The starting design was an 83-residue helical minibinder, modelled lying across the strands of its target, single-stranded DNA-binding protein.

Target sequence: MAGINKAIIVGNLGNDPEIRTMQNGDQVATISVATSESWTDKQTGERRELTEWHRIVLYRRLAEIAGQYLKKGSKVYIEGRIRTRKWQDQHGVERYTTEIQGDSLQMLDSRQDGQSAQTNAPPRQTQSTKSNAYANAKSGNYTPPPQNNGDELDDDIPF

Starting binder: DYSEKLEEIFAYLMKKWEKLKEIIRKNKEIFLSEGGSEALIKAILAFFYKEIRKKGFSKAQAENMIDFFYGEMSDFFEELKAQ

Here is the predicted structure of the unmutated complex.
């Protein structure tokens, strides 16, 4: 059954990208991106804020770009697809880690205005940027993711 | 303001995780025993959860962060096993 799996995240990196190389030679980058929503509580008049951290994994070309240009605090636009891992915590409760496999990346920092990577293209050539030779002929800007019962702490139960 | 406090606790926990990764790498044989890595992940996440809740963050915020860190830790141990 065909469907759509698309996530769009605009937010700021919580840490410098973590870059690693897989056994097959592919680069992988993991970034944390924070998104925040704020509103005024209708009953108390107080300002409220909800922040959520998103784990985003980038491969190959996008990983290289992330490692070269992104830092803690960088503002980014990400399109990707949602991936979910199931696990159990120490009490046997099922939990889910949701992450995003990034398909495109756009840097939104003002310092990058004149150097905006052309990764906003909707085409699939972002998987391979070999045909995209914009000014990168020489630059190399190539440009291109718990049985422990001794714990007596049972409670993090909120009131 | 809430955003800054949340970034502070996240950065703090990331630093702790980086230090733990070094210790685990140096003691790979101990930490890769059967069932050991999963038990260790759960213990670290329980500790992180408590630290987040101590700072006054909601259950949902703490759960979001430990779910994030599970991905980090699971990937780390999978890569460590592949070596």
């Amino acid at each position: 059954m065909a469907g759509i799996n698309k996530a769009i995240i605009v937010g700021n990196l919580g840490n410098d990208p973590e870059i690693r190389t897989m056994q097959n030679g592919d680069q992988v980058a993991t970034i944390s991106v924070a998104t925040s929503e704020s509103w005024t509580d209708k009953q108390t008049g107080e300002r409220r804020e909800l922040t959520e951290w998103h784990r985003i994994v980038l491969y190959r070309r996008l990983a290289e770009i992330a490692g070269q240009y992104l830092k803690k605090g960088s503002k980014v636009y990400i399109e990707g697809r949602i991936r979910t891992r199931k696990w159990q915590d120490q009490h046997g409760v099922e939990r889910y880690t949701t992450e995003i496999q990034g398909d495109s990346l756009q840097m939104l920092d003002s310092r990058q205005d004149g150097q905006s990577a052309q990764t906003n293209a909707p085409p699939r050539q972002t998987q391979s940027t070999k045909s995209n030779a914009y000014a990168n002929a020489k630059s190399g800007n190539y440009t291109p993711p718990p049985q422990n019962n001794g714990d007596e702490l049972d409670d993090d139960i909120p009131f | 303001d809430y955003s800054e406090k949340l970034e502070e606790i996240f950065a703090y926990l990331m630093k702790k995780w980086e230090k733990l990764k070094e210790i685990i790498r140096k003691n790979k044989e101990i930490f890769l025993s059967e069932g050991g890595s999963e038990a260790l992940i759960k213990a670290i996440l329980a500790f992180f959860y408590k630290e987040i809740r101590k700072k006054g963050f909601s259950k949902a915020q703490a759960e979001n962060m430990i779910d994030f860190f599970y991905g980090e830790m699971s990937d780390f141990f999978e890569e460590l096993k592949a070596q």

Binder helix 1 rested around target W53, while helix 3 reached target W87, D89 and Q90. Helix 4 supplied most of the interface, setting F68 against the sheet and acidic side chains against target R20, R55, R85 and R95. Every structure and binding outcome here came from computation, with nothing measured at the bench. Each trial made replacements in the incumbent, the best binder so far.

## Trial 1: A39F and D67T

A39F with D67T was predicted to be unfavorable for binding. Binder A39, in helix 3, had no regular partner, whereas D67 lay against target Y96 and made a backbone hydrogen bond to T97. The variant could not be placed reliably. Threonine, branched close to the backbone, may have strained helix 4, though either replacement could have been responsible.

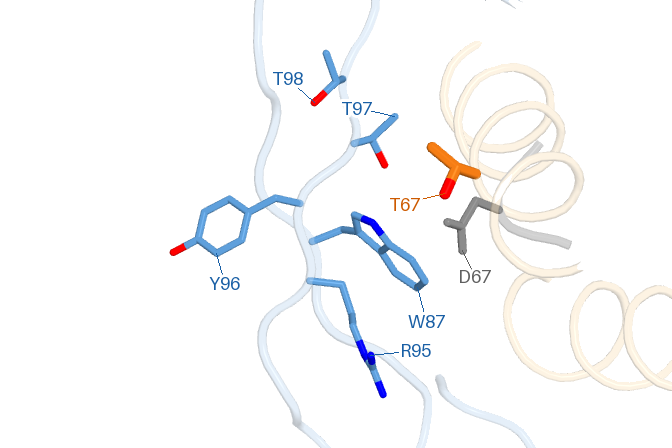
D67T near target R95, Y96 and T97, with the old side chain gray, the new one orange and target residues blue. Here and below, any dashes link polar atoms that lie close in one sampled model; the discussion ignores those that don't recur across predictions.

## Trial 2: F68G and E79Q

Following F68G and E79Q, the target was expected to be bound less well than by the incumbent. Binder F68 had covered target S32, H54 and R55, and E79 had formed a salt bridge with target R20. No dependable arrangement emerged. Glycine removed the ring and glutamine the charge, plausibly costing both packing and attraction.

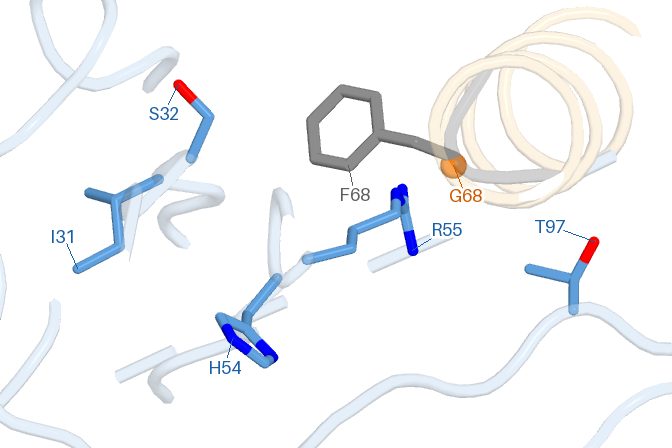
F68G overlaid on the earlier pose, beside target S32, H54 and R55.

## Trial 3: E38L, Y70F, E72Q and S74Y

The predicted affinity of the E38L, Y70F, E72Q and S74Y variant came out behind the incumbent's. Binder E38 had no lasting contact, but Y70 leaned on target W87, E72 paired with target R55, and S74 hydrogen-bonded to target R85. The new pose was uncertain, leaving a lost salt bridge or crowding by tyrosine as possible explanations.

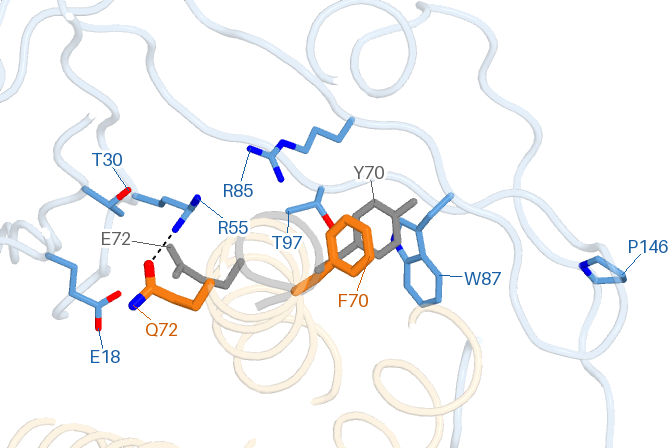
E72Q and Y70F with target E18, R55, R85 and W87.

## Trial 4: S3H and D67K

S3H together with D67K was computed to be unfavorable. Binder S3 had only grazed target S36, E49 and T51, while D67 sat against target Y96 and T97. The variant found no convincing placement. One possibility was that lysine brought an unwelcome positive charge near target R95.

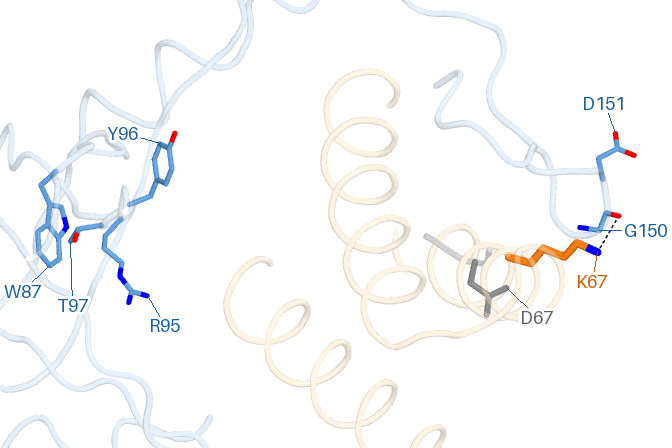
D67K among target W87, R95, Y96 and T97.

## Trial 5: D1A, Y2K, L45G and Y70F

After D1A, Y2K, L45G and Y70F, modelled binding was weaker than the incumbent's. Binder D1 had no stable partner and Y2 merely brushed target E49, but L45 and Y70 both pressed against target W87. Glycine may have uncovered that tryptophan and loosened helix 3, although there was no trustworthy pose to confirm it.

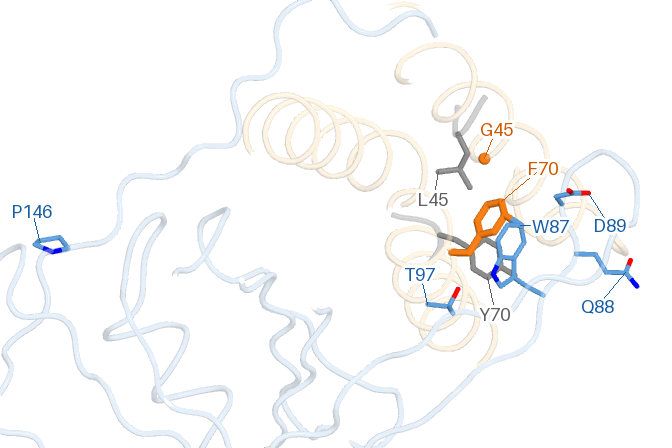
Y70F and L45G around target W87, Q88 and D89.

## Trial 6: N64K and I66F

With N64K and I66F, computed affinity fell behind the incumbent's. Binder N64 had hydrogen-bonded to target E52 and the backbone of W53, and I66 had touched target R95. The variant's position was unresolved. Asparagine's short amide can both donate and accept hydrogen bonds, a role lysine probably could not fill, and the bulkier phenylalanine may also have interfered.

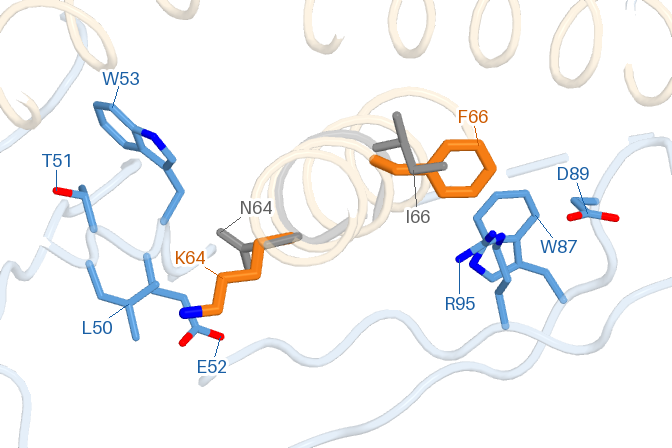
N64K and I66F overlaid on the earlier pose, near target E52, W53 and R95.

## Trial 7: F68R, Y70I, S74A and D75L

The prediction for F68R, Y70I, S74A and D75L was unfavorable, so the starting design remained the incumbent. These replacements removed the rings facing target H54 and W87, the hydroxyl bonded to target R85, and the acid bridging target R20, R55 and R85. No reliable complex emerged, perhaps because helix 4 had lost so much complementary chemistry at once.

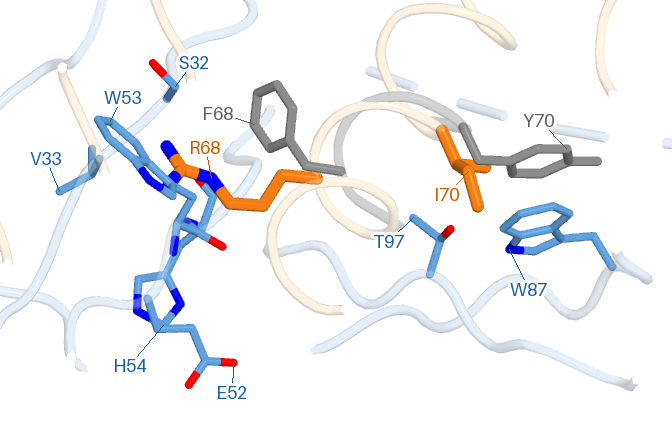
F68R and Y70I overlaid on the earlier pose, by target S32, H54 and W87.

## Trial 8: L6S and Y12K

Following L6S and Y12K, the target was predicted to be bound far better than by the incumbent. In helix 1, binder L6 had rested on target T51. Serine kept that contact and added a hydrogen bond to target W53, suggesting that a small polar group suited this spot. Binder Q61 also gained contact with target L50.

Binder position 12 had no consistent partner before or after, which made serine the more visible explanation, but neither replacement was tested alone. Both were carried forward.

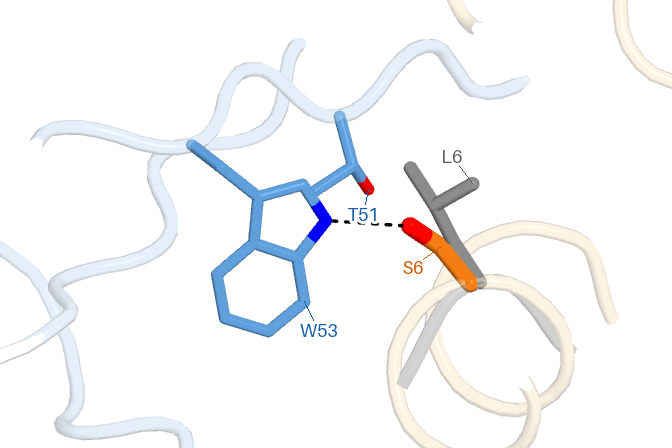
L6S beside target T51 and W53, with the old binder overlaid on the new pose.

## Trial 9: E7W, K59E, Q61E and E79Y

The modelled affinity of the E7W, K59E, Q61E and E79Y variant came out ahead of the incumbent's. Binder E7 had touched only target W53, whereas tryptophan also spread across N12, L13, G14 and A34. Binder Y79 gave up the salt bridge to target R20 but lay against R20 and M22 and hydrogen-bonded to the backbone of T21.

Binder position 59 stayed unengaged, and position 61 still met target L50. Broader aromatic coverage therefore seemed the likeliest benefit, though the credit could not be divided. All four replacements entered the incumbent.

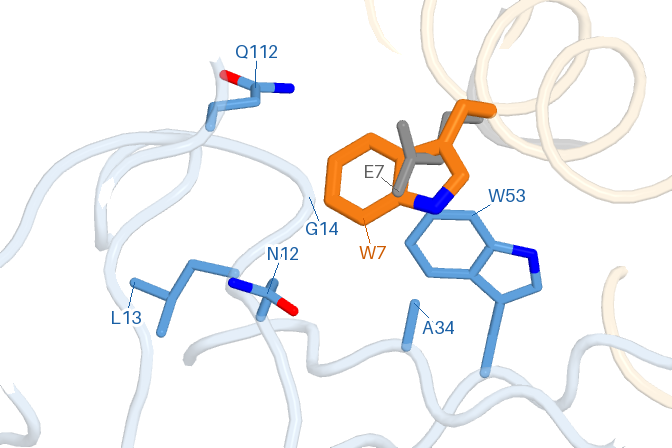
E7W with target N12, L13, G14, A34 and W53.

## Trial 10: L13S and K16T

L13S with K16T had essentially no predicted effect. Neither helix 1 position had engaged the target before. Now S13 skimmed target F159 and T16 met P158, while binder K12, K15 and K19 also picked up contacts with the target's tail. That tail may have been too mobile to offer much, and the replacements were not kept.

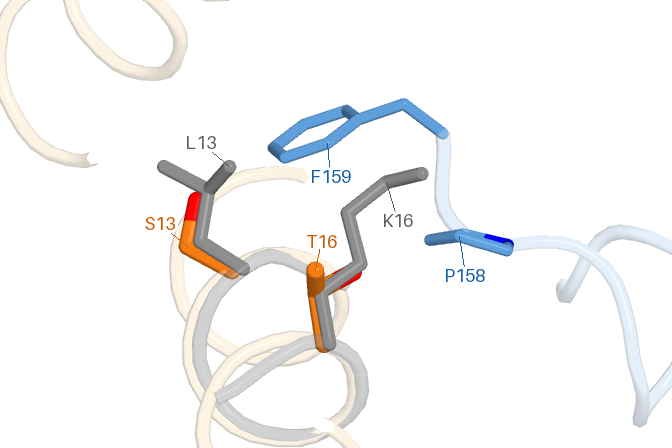
K16T and L13S near target P158 and F159, with the old binder overlaid on the new pose.

## Trial 11: F10S, K42F, N64D and F76T

After F10S, K42F, N64D and F76T, binding was expected to be far worse than the incumbent's. Binder F10 had covered target G14, S32 and W53, but serine scarcely reached W53. Binder D64 lost asparagine's hydrogen bonds, possibly repelled by target E52. The binder shifted, and new contacts from F42 to target W87 and from T76 to target E18 apparently did not compensate.

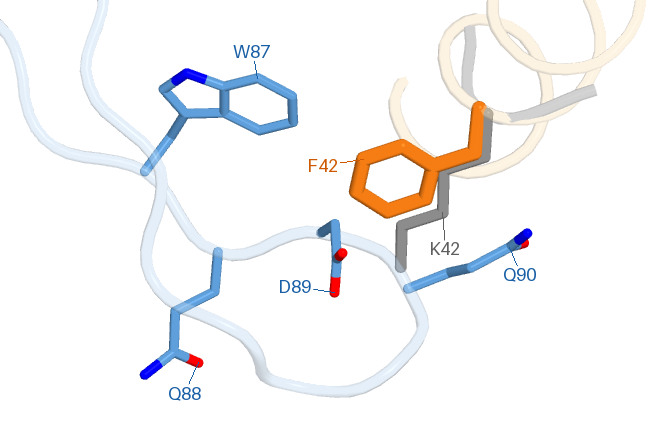
K42F near target W87, D89 and Q90, with the old binder overlaid on the new pose.

## Trial 12: D1R, F10Y, E61K and E63L

Predicted affinity with D1R, F10Y, E61K and E63L trailed far behind the incumbent's. Binder Y10 held on to target W53 but lost G14 and S32, perhaps for lack of room for its hydroxyl. Binder L63 still touched target R95 without the salt bridge, K61 left target L50, and R1 lost a faint contact with target E49. Removing acids opposite an arginine-rich surface may have added to the cost.

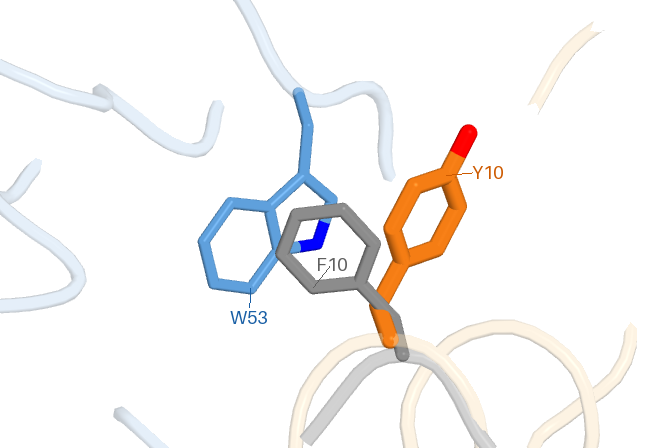
F10Y beside target W53, with the old binder overlaid on the new pose.

## Trial 13: S3L, S6L, W7N and Y70M

S3L, S6L, W7N and Y70M were together computed to be strongly unfavorable. Binder S3 and S6 had hydrogen-bonded to target E49 and W53, W7 had covered the patch around target G14, and Y70 had met target W87. No credible pose remained. Enlarging the serines while shrinking the tryptophan plausibly spoiled the fit of helix 1.

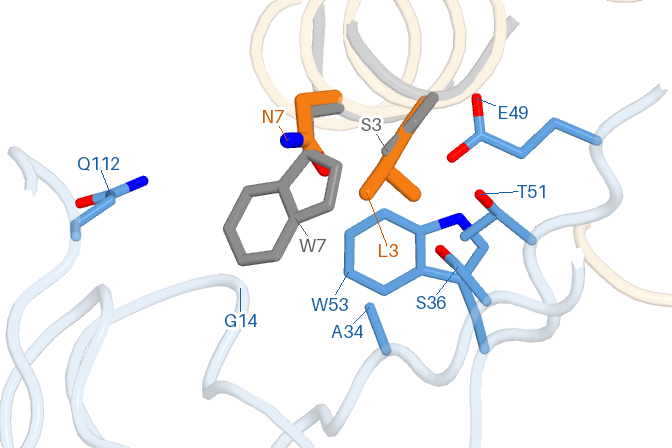
W7N and S3L overlaid on the earlier pose, with target G14, A34, E49 and W53.

## Trial 14: K42S, N64R, F68E and F76W

Following K42S, N64R, F68E and F76W, the target was predicted to be held far more weakly than by the incumbent. Binder K42 had rested on target D89 and Q90, and F76 had hardly reached target R20. The variant's placement was uncertain, but the likelier losses were binder N64's hydrogen bonds and F68's packing, where a charged glutamate would be costly to bury.

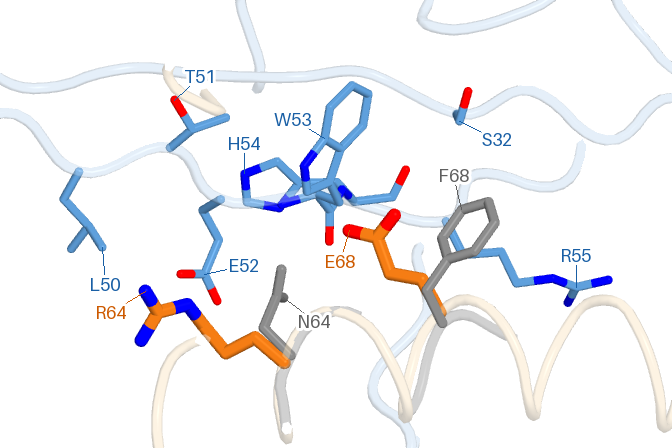
F68E and N64R overlaid on the earlier pose, facing target S32, E52, W53 and R55.

## Trial 15: S6E, W7E, F10T and I66V

The computed affinity of the S6E, W7E, F10T and I66V variant came out far behind the incumbent's. Binder S6, W7 and F10 had all gathered around target W53, while I66 lay against target W87. The complex could not be modelled with confidence. Trading rings for smaller polar or charged groups probably dismantled the cover over target W53.

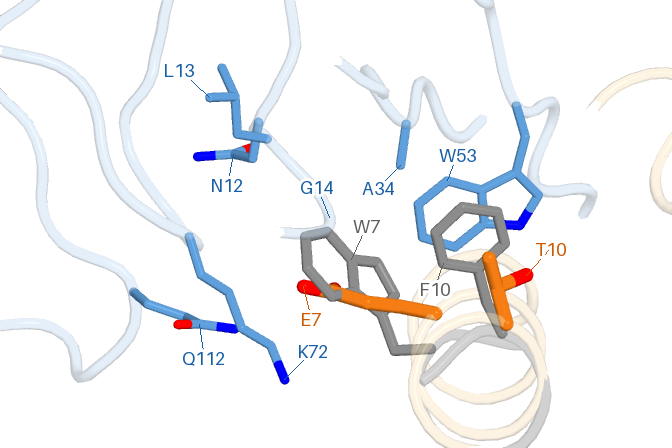
W7E and F10T overlaid on the earlier pose, around target G14, A34 and W53.

## Trial 16: N64D, D67I, S74V and F76I

N64D, D67I, S74V and F76I made a highly unfavorable combination in the prediction. In the incumbent, N64 bonded to target E52 and W53, D67 formed a salt bridge with target R95, and S74 bonded to target R85, with F76 only marginally involved. The variant had no well-defined pose, conceivably because helix 4 no longer matched these polar partners.

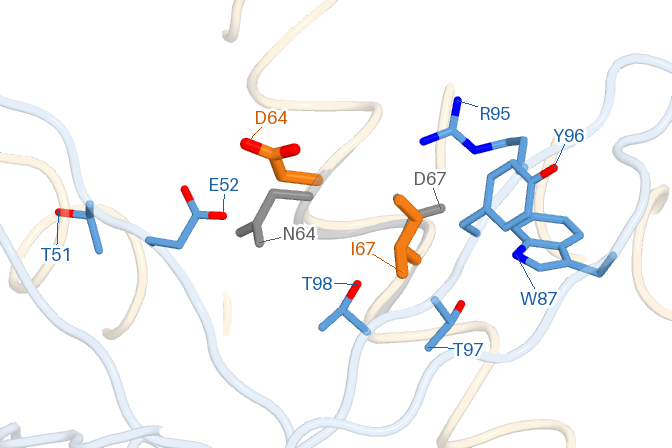
D67I and N64D overlaid on the earlier pose, near target E52, R95, Y96 and T97.

## Trial 17: K42Q and E72Q

After K42Q and E72Q, modelled binding was far worse than the incumbent's. Binder Q42 lost target Q90 and only brushed D89. Binder Q72 hydrogen-bonded to target E18 and R55, relieving a like-charge encounter with the former but giving up the salt bridge to the latter. The binder shifted and lost packing against target E49 and R95, suggesting that one or both charges had helped position it.

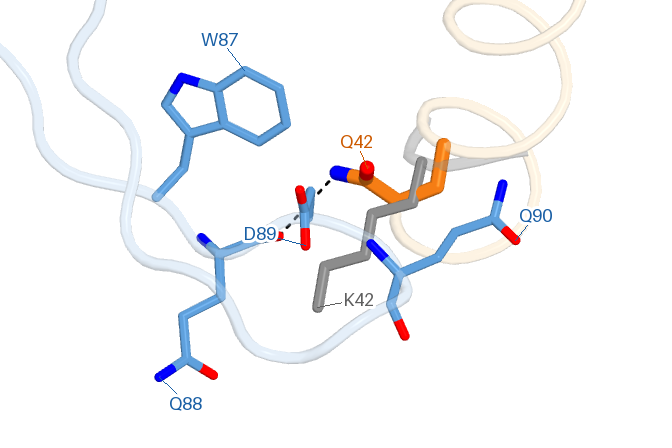
K42Q with target W87, Q88, D89 and Q90.

## What the target wants

The best design came from trial 9 and carried L6S, E7W, Y12K, K59E, Q61E and E79Y. It had a confidently modelled interface and was predicted to bind far better than the start.

Final binder: DYSEKSWEIFAKLMKKWEKLKEIIRKNKEIFLSEGGSEALIKAILAFFYKEIRKKGFSEAEAENMIDFFYGEMSDFFEYLKAQ

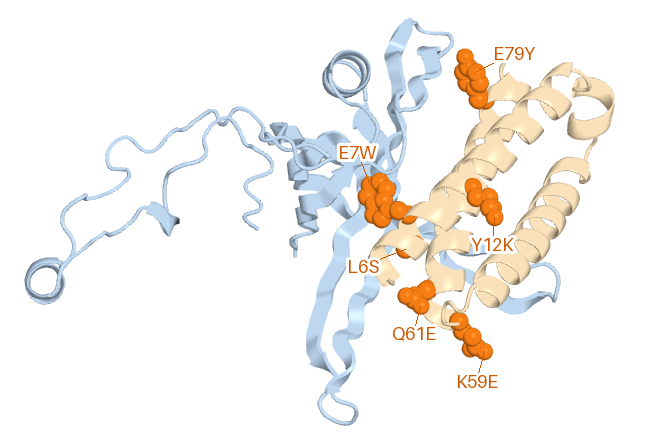
The final complex, with the target pale blue, the binder pale orange and side chains that differ from the start as orange spheres.

The predictions favor a binder whose helix 1 surrounds target W53, with a small polar serine at position 6, a broad tryptophan at 7 and phenylalanine at 10. On helix 4, they favor an amide at 64, phenylalanine at 68, serine at 74 and tyrosine at 79, with acids at 63, 67, 72 and 75 facing the target's arginines. Binder L45 and Y70 supply hydrophobic cover for target W87, and lysine at 42 sits beside target D89.

The changes to avoid appear to be stripping out interface rings, placing a charge at binder position 64 or 68, and neutralizing the acids opposite target R55, R85 and R95. Reaching the target's tail brought no predicted gain. Because replacements always came in groups, each single-position preference remains an inference.